The starting design is an 81-residue minibinder whose three helices sit against a mostly helical patch of YdfG, a bacterial NADP-dependent 3-hydroxy acid dehydrogenase. Every structure here, and every gain, loss or tie, is a computed estimate rather than a measurement.

Target: MANANNGNNSNNKVWLITGASRGFGALIARDALARGDAVVATARDPQTVIDALGQHPQLLALKLDVRHEAQAIGVAQRALERFGRIDVLVNNAGYGLLGAVEEANSEEVRALFDTNVFGLLNVSRAVLPLMRRQGSGHLVNLSSVGGYRSYAGWGIYCASKFAVEALSEAQAMELAPLGIHVTAVEPGYFRTDFLDAASLVSTRNRIDAYAETVGAMRAHAAGVNHRQPGDPQKLAKAVLTLVDSAAPPLRLQLGSDTVAGVREKNRAVEAEMAEWLALAISTDHDDVAAAVKA

Starting binder: DDELADDEEILFDMLLAMVEDEETYDEMRETNLGQIRDLQAEIPVLEAEGSPAAKRAIRRARRLIRLMRRIIRESKRKLDQ

The two are predicted to dock like this:
């Protein structure tokens, strides 16, 4: 009797990947397809996905602007129609905004959050009901080291990634009893086109007072472009390892620069809290403070 | 298949619930019509292939086209009330 259980059906995953036409998204999609998984790969222009990945019988390239919830639901409908399930959602669509917090006008801030935060929520909301009925799934949210700590010149971008981190942490707790995992992936500087002049948004307003901090960061970003330490192909492989884990983490730091930055942030927070500890614990109501002494 | 039908109704109900005004209706309608065109273009290719898997894919595509047309109609009625 032929062995119908050859592992293809039981081991293969169905991915939905936003921002899949270039960078991390395209590389994750490529690696998933290469191992036999099915991929719904999305971009604002789906031809760019085909240009990057080629034609493939297990690839469905779809139009998605994550800011539009009807499009997110439509993509989930097409994923269900073609592949019957969604096992992994990679929320990768997003962009950077470079400028001082004061230099970012209201329109620039709203536009960034529309994509990086509200767009992520739109896609997650469209997919999660399917994962809840499956009793299984994995949200993989592309955050940043900037989602764990901030940097001069990146404050609005980091704020959007802090929001992603907060949502990821809350959803990890909510979804764990439903068999659904959530991981915030925290890359440092990786060699992608993220910092290219055509891809990086700079604030329109410039304020001379920020030249030594934000101006220095603008120069740093230009200088490090194409020389970043992170290998985006290795990030893609790490994501495949992540989704195969039976016990994935809430946060996955990628890059030695990220690990160092996270450790530095943790030490700084602990040191500052220790210095101010007596004041920090002094604000309990007297009855609570008296009970502790008793 | 019954679980797929239940999942399809969940997504249908989500689309219907999010349509609250002309702007959200227009976005949904434009999205659904684009998806319908894409699915319709796939069907002749699948018919030429003719395999049992292709026949199942045609049935799923036609089912989704019907659901997408239904949401356009029901959303319009909701908005006009």
């Amino acid at each position: 009797m032929a062995n119908a259980n050859n592992g293809n059906n039981s081991n293969n995953k169905v991915w939905l990947i936003t921002g899949a036409s270039r960078g991390f998204g395209a590389l994750i999609a490529r690696d998933a397809l290469a191992r036999g998984d099915a991929v719904v790969a999305t971009a604002r222009d789906p031809q760019t996905v085909i240009d990057a990945l080629g034609q493939h019988p297990q690839l469905l390239a779809l139009k998605l602007d994550v800011r539009h919830e009807a499009q997110a639901i439509g993509v989930a409908q097409r994923a269900l129609e073609r592949f019957g399930r969604i096992d992994v959602l990679v929320n990768n669509a997003g962009y950077g905004l470079l400028g001082a917090v004061e230099e970012a006008n209201s329109e620039e801030v709203r536009a960034l959050f529309d994509t990086n935060v509200f767009g992520l929520l739109n896609v997650s909301r469209a997919v999660l009901p399917l994962m809840r009925r499956q009793g299984s799934g994995h949200l993989v949210n592309l955050s940043s080291v900037g989602g764990y700590r901030s940097y001069a010149g990146w404050g609005i971008y980091c704020a959007s990634k802090f929001a992603v981190e907060a949502l990821s942490e809350a959803q990890a707790m909510e979804l764990a009893p439903l068999g659904i995992h959530v991981t915030a992936v925290e890359p440092g500087y990786f060699r992608t086109d993220f910092l290219d002049a055509a891809s990086l948004v700079s604030t329109r307003n410039r304020i001379d007072a920020y030249a030594e901090t934000v101006g220095a960061m603008r120069a740093h970003a230009a200088g490090v472009n194409h020389r970043q330490p992170g290998d985006p192909q290795k990030l893609a492989k790490a994501v495949l390892t992540l989704v195969d884990s039976a016990a994935p983490p809430l946060r996955l730091q990628l890059g030695s620069d990220t690990v160092a930055g996270v450790r530095e942030k943790n030490r700084a927070v602990e040191a500052e809290m220790a210095e101010w500890l007596a004041l920090a614990i002094s604000t309990d109501h007297d009855d609570v403070a008296a009970a502790v002494k008793a | 298949d019954d679980e797929l039908a239940d999942d399809e109704e969940i997504l249908f109900d989500m689309l219907l619930a999010m349509v609250e005004d002309e702007e959200t209706y227009d976005e949904m309608r434009e999205t659904n019509l684009g998806q319908i065109r894409d699915l319709q273009a796939e069907i002749p290719v699948l018919e030429a292939e003719g395999s049992p898997a292709a026949k199942r894919a045609i049935r799923r595509a036609r089912r989704l086209i019907r659901l997408m047309r239904r949401i356009i109609r029901e959303s319009k009625r909701k908005l006009d009330q």

The binder's first helix lies along the target's Ile73, Leu80, Pro129, Leu130 and Arg133. Its second runs from the target's His68 to Arg78, and its third meets Gln77, Arg78 and Glu81. This design is the current lead as the trials begin.

## Trial 1: Asp7 and Glu42

Binder aspartate 7 goes to asparagine and glutamate 42 to tyrosine. Asp7 packs against the target's Leu80 and Leu130 and forms a salt bridge with Arg133, while Glu42 pairs with Arg78.

Carrying both replacements, the binder is predicted to attach less firmly. Asn7 keeps the packing and hydrogen-bonds to Arg133, but Tyr42 only grazes Arg82. Although the binder's Asp38 takes over the bridge to Arg78, removing negative charge beside the target's arginines probably costs something.

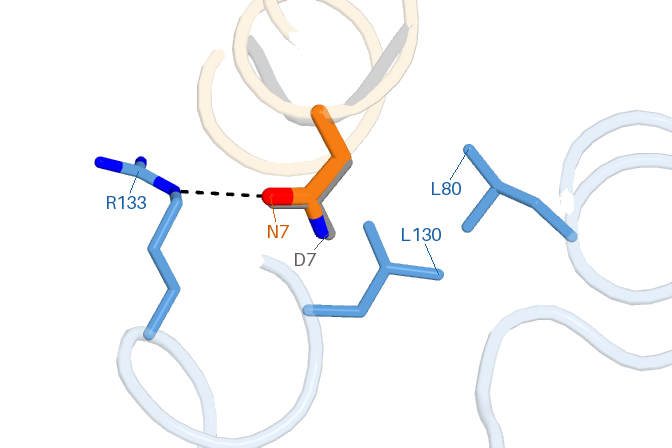
Aspartate 7 to asparagine, with the old side chain gray, the new one orange, and the target's Leu80, Leu130 and Arg133 blue. Here and below, any dashes link polar atoms that lie close in one sampled model; the description keeps to bonds found in a majority of the models.

## Trial 2: Glu27

Glutamate 27, in the binder's second helix, becomes lysine. The glutamate rests against the target's loop residue His68 and hydrogen-bonds to it.

The prediction flags a large possible loss of affinity. Lys27 hardly reaches His68, perhaps because lysine cannot accept hydrogen bonds as a carboxylate does.

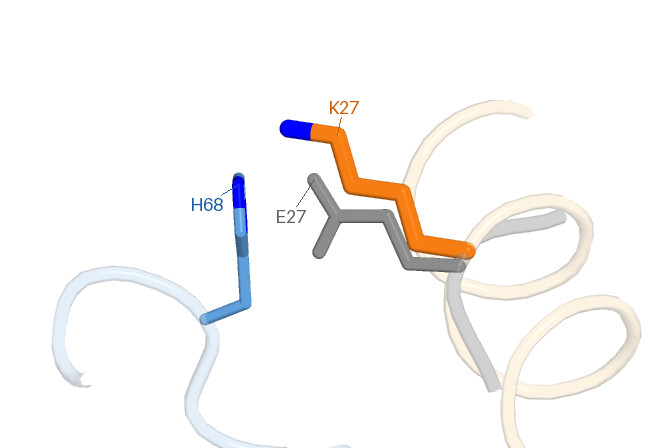
Glutamate 27 to lysine, beside the target's His68.

## Trial 3: Met18 and Gln35

Methionine 18 goes to arginine and glutamine 35 to valine. Met18 touches the target's Ala70, and Gln35 both packs against and hydrogen-bonds to Arg78.

This form of the binder is expected to grip about as tightly, so the lead stays. Arg18 makes a salt bridge with the target's Glu69, while Val35 touches Arg78 without the hydrogen bond. A gain and a loss may cancel, or neither may matter much.

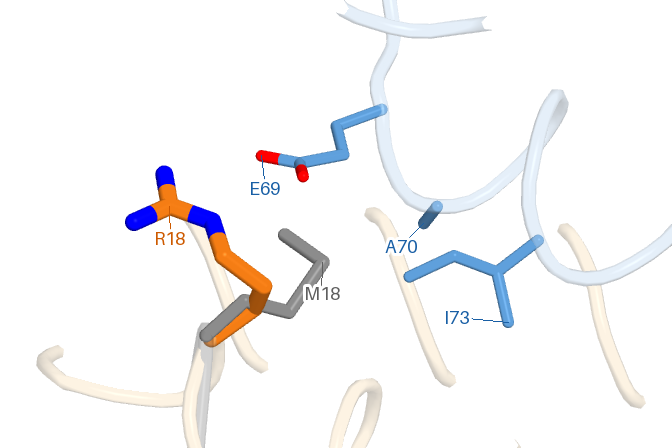
Methionine 18 to arginine, with the target's Glu69, Ala70 and Ile73.

## Trial 4: Glu27 and Met68

Glutamate 27, the partner of the target's His68, becomes tyrosine. The binder's methionine 68, which just brushes the target's Gln77, becomes valine.

Relative to the current lead, the pair is predicted to bind far worse. No reliable placement on the target emerges, leaving no contacts to read. Losing the carboxylate is a plausible cause, but Val68 may contribute.

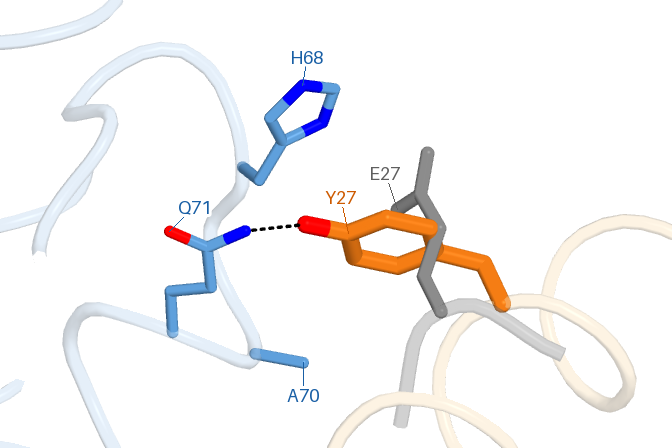
Glutamate 27 to tyrosine, near the target's His68, Ala70 and Gln71.

## Trial 5: Thr31 and Gln35

Threonine 31 goes to methionine and glutamine 35 to glutamate. Thr31 sits against the target's Ala70 and Gln71, and Gln35 hydrogen-bonds to Arg78.

Here the replacements sharply lower predicted binding. Met31 reaches Gly74 as well, and Glu35 forms a salt bridge with Arg78, but the binder's Glu27 loses hold of His68. The longer methionine might push that end of the helix away, though the two replacements cannot be separated.

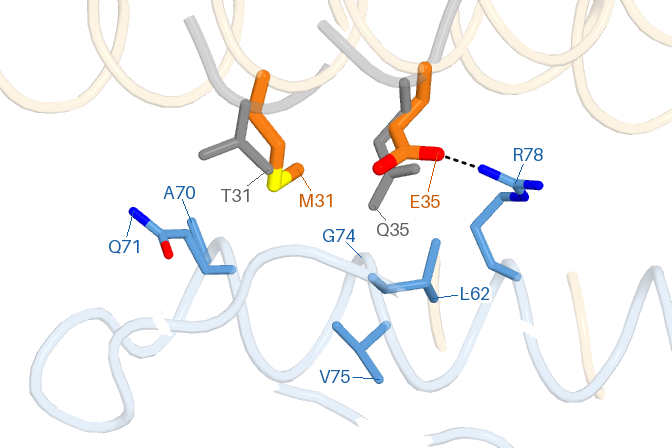
Threonine 31 to methionine and glutamine 35 to glutamate, with the target's Ala70, Gln71, Gly74 and Arg78.

## Trial 6: Arg60

Arginine 60, in the third helix, becomes leucine. The arginine lies against the target's Glu81 and hydrogen-bonds to its backbone.

With leucine, the binder is expected to attach much less firmly, and its position on the target becomes uncertain. Leucine lacks the reach and the hydrogen-bond donors, suggesting that arginine helps tether this helix.

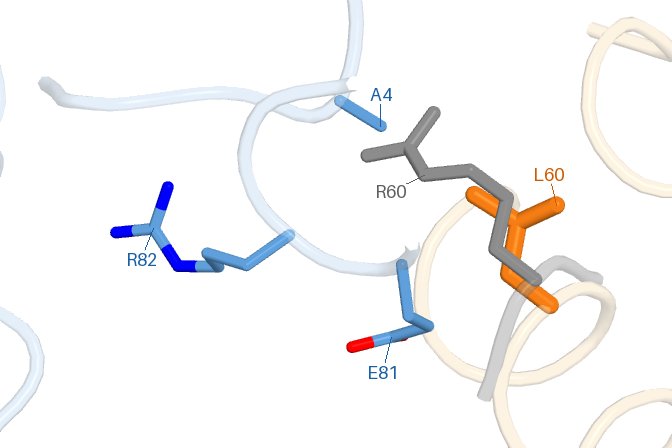
Arginine 60 to leucine, near the target's Glu81 and Arg82.

## Trial 7: Leu15 and Leu67

Leucine 15 goes to methionine and leucine 67 to isoleucine. Leu15 covers the target's Ala70 and Ile73, whereas Leu67 has no consistent target contact.

The prediction flags a possible affinity gain, and both replacements enter the current lead. Met15 keeps the same partners, Ile67 lightly touches Gln77, and the binder's Met14 now meets Ala126. Flexible methionine may let the first helix settle more snugly, but either replacement could be responsible.

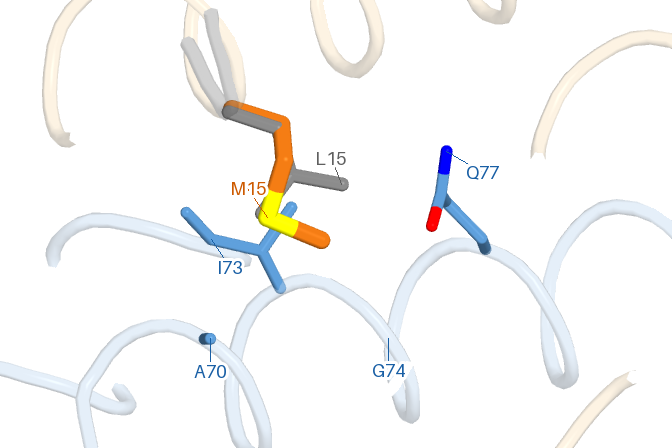
Leucine 15 to methionine, with the target's Ala70, Ile73, Gly74 and Gln77.

## Trial 8: Leu39

Leucine 39, which leans on the target's Arg78, becomes histidine.

The histidine form is predicted to grip far less tightly. His39 still touches Arg78, but the binder's Gln35 and Glu42 lose their polar links to that arginine, and Arg60 loses its hydrogen bond to Glu81. Leucine's nonpolar surface seems to hold Arg78 where its partners can reach it.

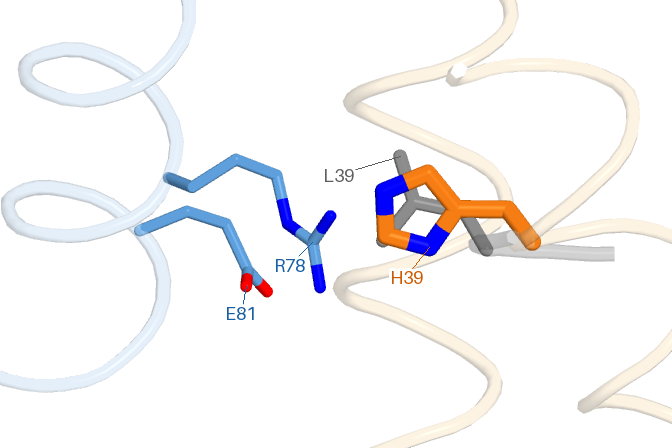
Leucine 39 to histidine, beside the target's Arg78 and Glu81.

## Trial 9: Glu27

Glutamate 27 becomes isoleucine. In the current lead, the glutamate packs against the target's His68 and Ala70 and hydrogen-bonds to the backbone of Glu69.

Against that lead, the variant probably binds far worse, and the modelling finds no dependable pose. Backbone NH groups at the start of a helix typically need an acceptor, which isoleucine's side chain cannot supply.

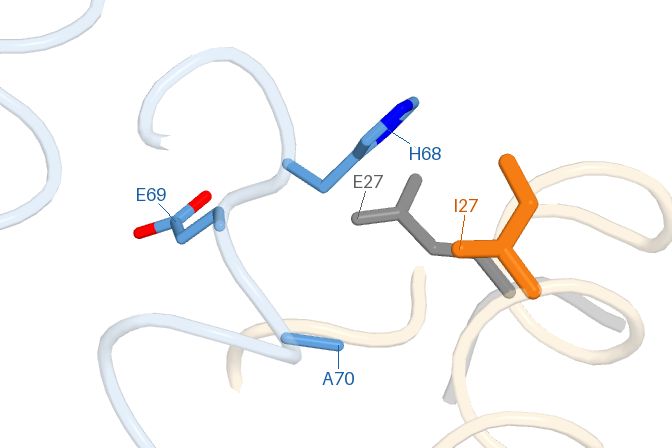
Glutamate 27 to isoleucine, overlaid on the lead's pose by the target's His68, Glu69 and Ala70.

## Trial 10: Gln35

Glutamine 35, which touches and hydrogen-bonds to the target's Arg78, shortens to asparagine.

Here the replacement raises predicted binding and joins the current lead. Asn35 keeps both interactions, and the backbone of the binder's Ala61 gains a hydrogen bond to Glu81. The shorter amide may offer the same chemistry with less flexibility, while letting the third helix sit closer.

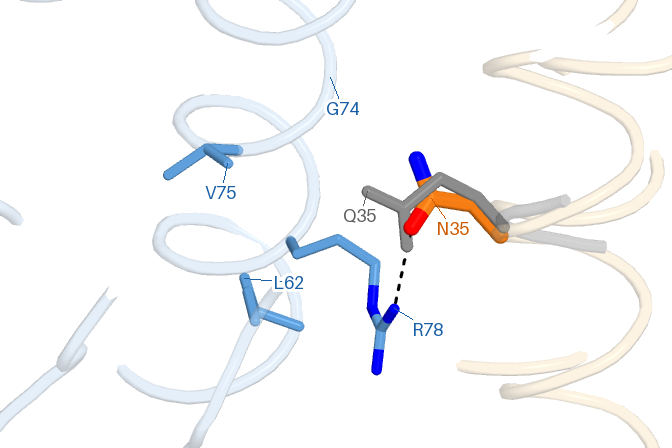
Glutamine 35 to asparagine, with the target's Gly74, Val75 and Arg78.

## Trial 11: Leu11 and Glu27

Leucine 11 goes to tyrosine and glutamate 27 to histidine. Leu11 nestles among the target's Ile73, Ala76, Gln77 and Leu130. Glu27 now hydrogen-bonds to the backbone of both Glu69 and Ala70.

Carrying these replacements, the binder is predicted to attach much less firmly, with no trustworthy pose. Tyrosine may be too bulky for the hollow, but losing the glutamate could suffice.

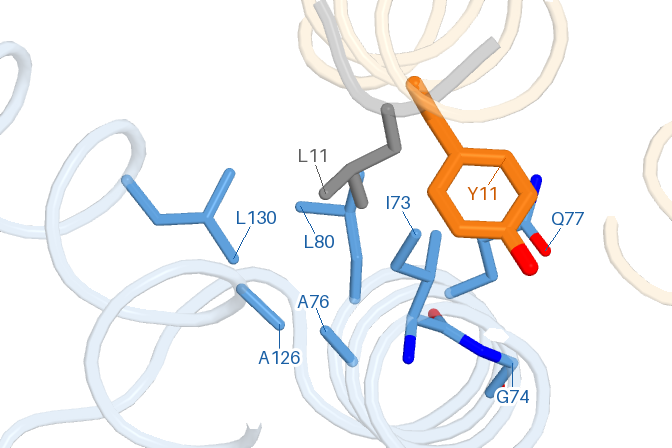
Leucine 11 to tyrosine, overlaid on the lead's pose among the target's Ile73, Ala76, Gln77 and Leu130.

## Trial 12: Glu27

Glutamate 27, bonded to the target's backbone at Glu69 and Ala70, becomes leucine.

The prediction flags a steep possible drop in affinity. Leu27 touches His68 but makes no hydrogen bonds. Farther away, the binder's Asp6 stops packing against Arg133, and Ile10 leaves Pro129 and Arg133. The glutamate may therefore help set the angle of the whole binder.

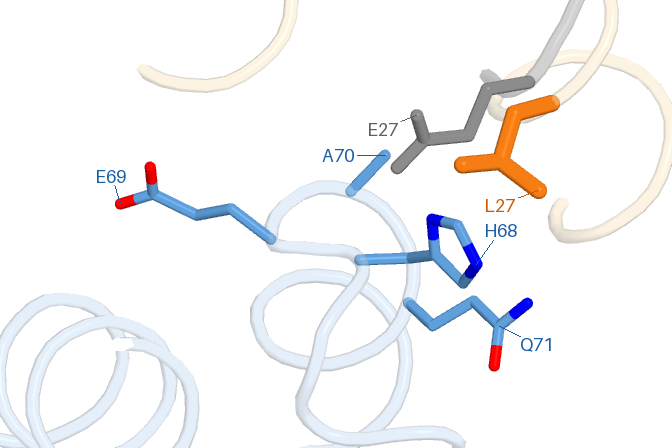
Glutamate 27 to leucine, with the target's His68, Glu69, Ala70 and Gln71.

## Trial 13: Asp38 and Leu39

Aspartate 38 goes to asparagine and leucine 39 to arginine. Asp38 only skims the target's Arg78, while Leu39 packs against it.

This form is expected to grip far less tightly, and it cannot be placed with confidence. Removing a negative charge and adding a positive one beside Arg78 could cause repulsion, on top of losing leucine's packing.

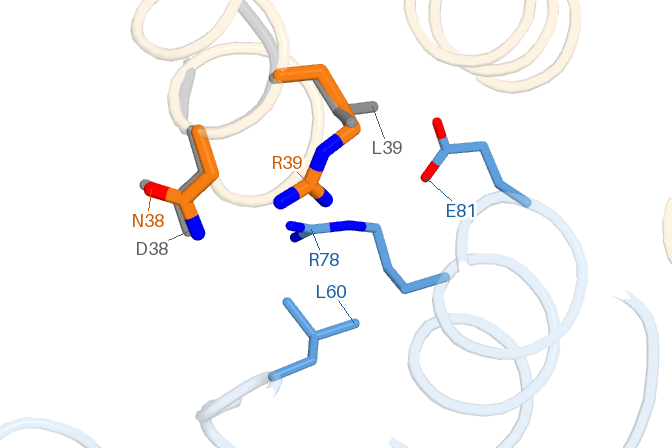
Leucine 39 to arginine and aspartate 38 to asparagine, overlaid on the lead's pose near the target's Arg78 and Glu81.

## Trial 14: Met28

Methionine 28, in faint contact with the target's Ala70, becomes isoleucine.

Relative to the current lead, the variant is predicted to bind about the same, and it is not kept. Ile28 is just as marginal, although the binder's Met18 picks up Ile73. So peripheral a position may accept either hydrophobic shape.

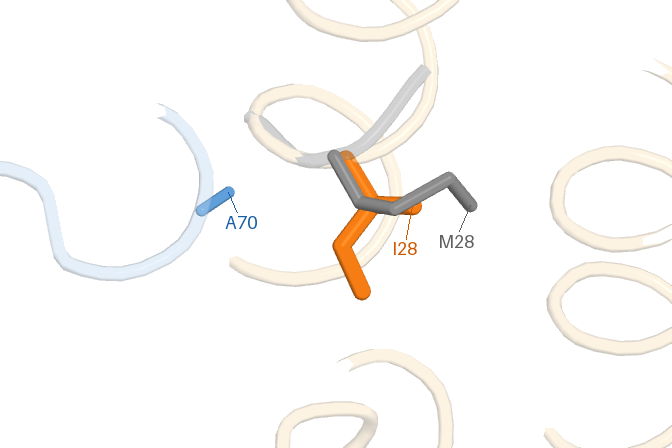
Methionine 28 to isoleucine, beside the target's Ala70.

## Trial 15: Glu27 and Leu39

Glutamate 27 goes to methionine and leucine 39 to glutamine. The first hydrogen-bonds to the target's Glu69 and Ala70 backbone, and the second supports Arg78.

Here predicted binding falls sharply, and no convincing pose remains. Both positions have proved sensitive alone, so the missing carboxylate, the missing nonpolar support or both could explain it.

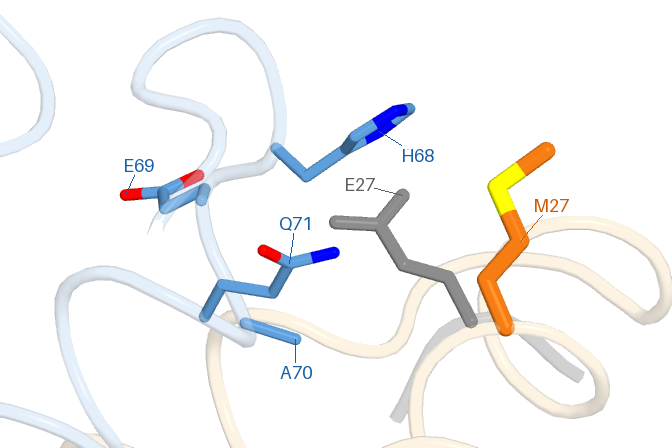
Glutamate 27 to methionine, overlaid on the lead's pose by the target's His68, Glu69, Ala70 and Gln71.

## Trial 16: Leu64 and Ile67

Leucine 64 goes to isoleucine and isoleucine 67 to valine. Leu64 fits against the target's Gln77, Arg78 and Glu81, and Ile67 grazes Gln77.

With this pair, the binder is expected to attach less firmly. Both positions keep their partners, but the binder's Ala61 loses its backbone hydrogen bond to Glu81. The altered side-chain shapes may nudge the third helix out of place.

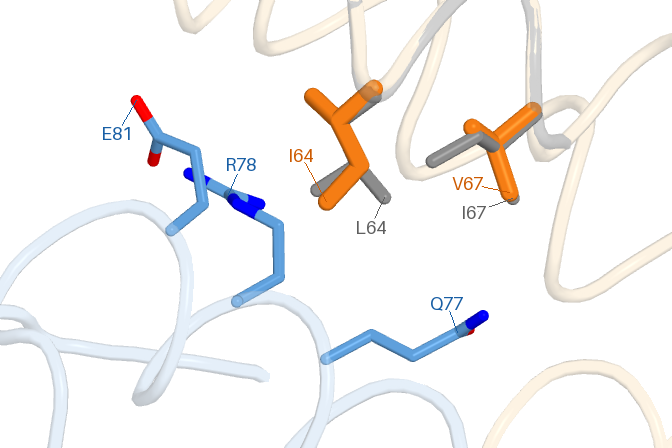
Leucine 64 to isoleucine and isoleucine 67 to valine, with the target's Gln77, Arg78 and Glu81.

## Trial 17: Ile10 and Leu11

Isoleucine 10 goes to glycine and leucine 11 to glutamate. Ile10 covers the target's Pro129 and Arg133, and Leu11 fills the hollow between Ile73, Ala76, Gln77 and Leu130.

The prediction flags a large possible affinity loss. Gly10 scarcely meets Pro129, Glu11 retains only Gln77, and the binder's Asp6 and Asp7 lose their salt bridges to Arg133. New hydrogen bonds, from the Asp6 backbone to Arg133 and from Glu27 to His68, apparently cannot compensate for the lost hydrophobic packing.

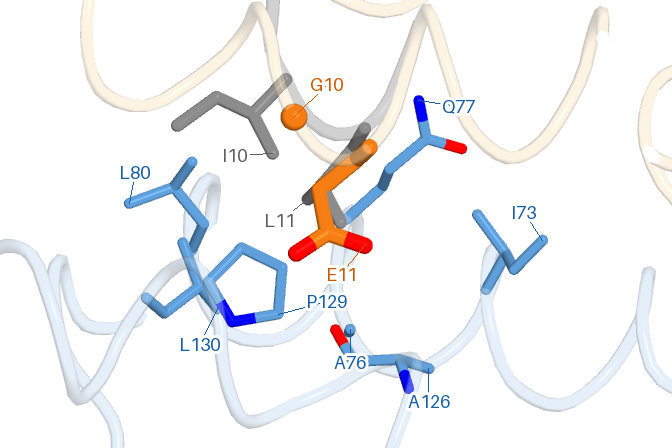
Isoleucine 10 to glycine and leucine 11 to glutamate, with the target's Ile73, Ala76, Gln77, Pro129 and Leu130.

## What the target wants

The best design overall comes from trial 10 and carries leucine 15 to methionine, glutamine 35 to asparagine and leucine 67 to isoleucine. It is predicted to bind far better than the start, with a confidently modelled interface.

Final binder: DDELADDEEILFDMMLAMVEDEETYDEMRETNLGNIRDLQAEIPVLEAEGSPAAKRAIRRARRLIRIMRRIIRESKRKLDQ

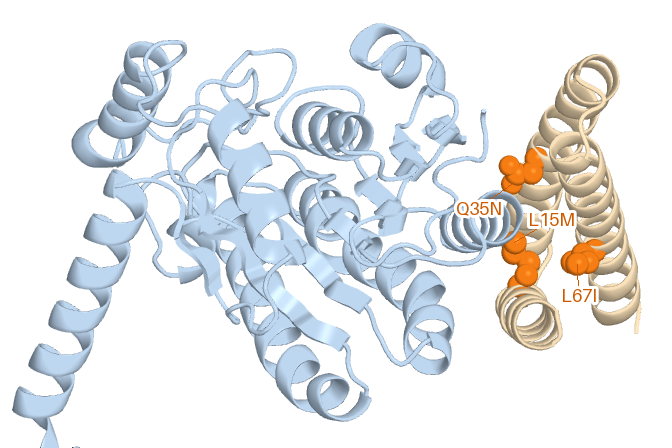
The final complex, with the target pale blue, the binder pale orange and the side chains that differ from the start as orange spheres.

On the binder's first helix, the predictions favor hydrophobic Ile10, Leu11, Met14 and Met15 over the target's patch around Ile73, Pro129 and Leu130, with Asp6 and Asp7 facing Arg133. On the second, they favor glutamate at 27, where the target's Glu69 and Ala70 backbone offers hydrogen bonds. Around the target's Arg78, they favor a short amide at binder position 35, leucine at 39 and an acid at 42. On the third helix, they favor Arg60 and Leu64 against the target's Glu81.

The predictions argue against losing the carboxylate at 27, putting polar residues at 39 or trading Arg60 for leucine. Less certainly, since these replacements came in pairs, they discourage extra bulk at 31, glycine at 10, and a charged or aromatic residue at 11.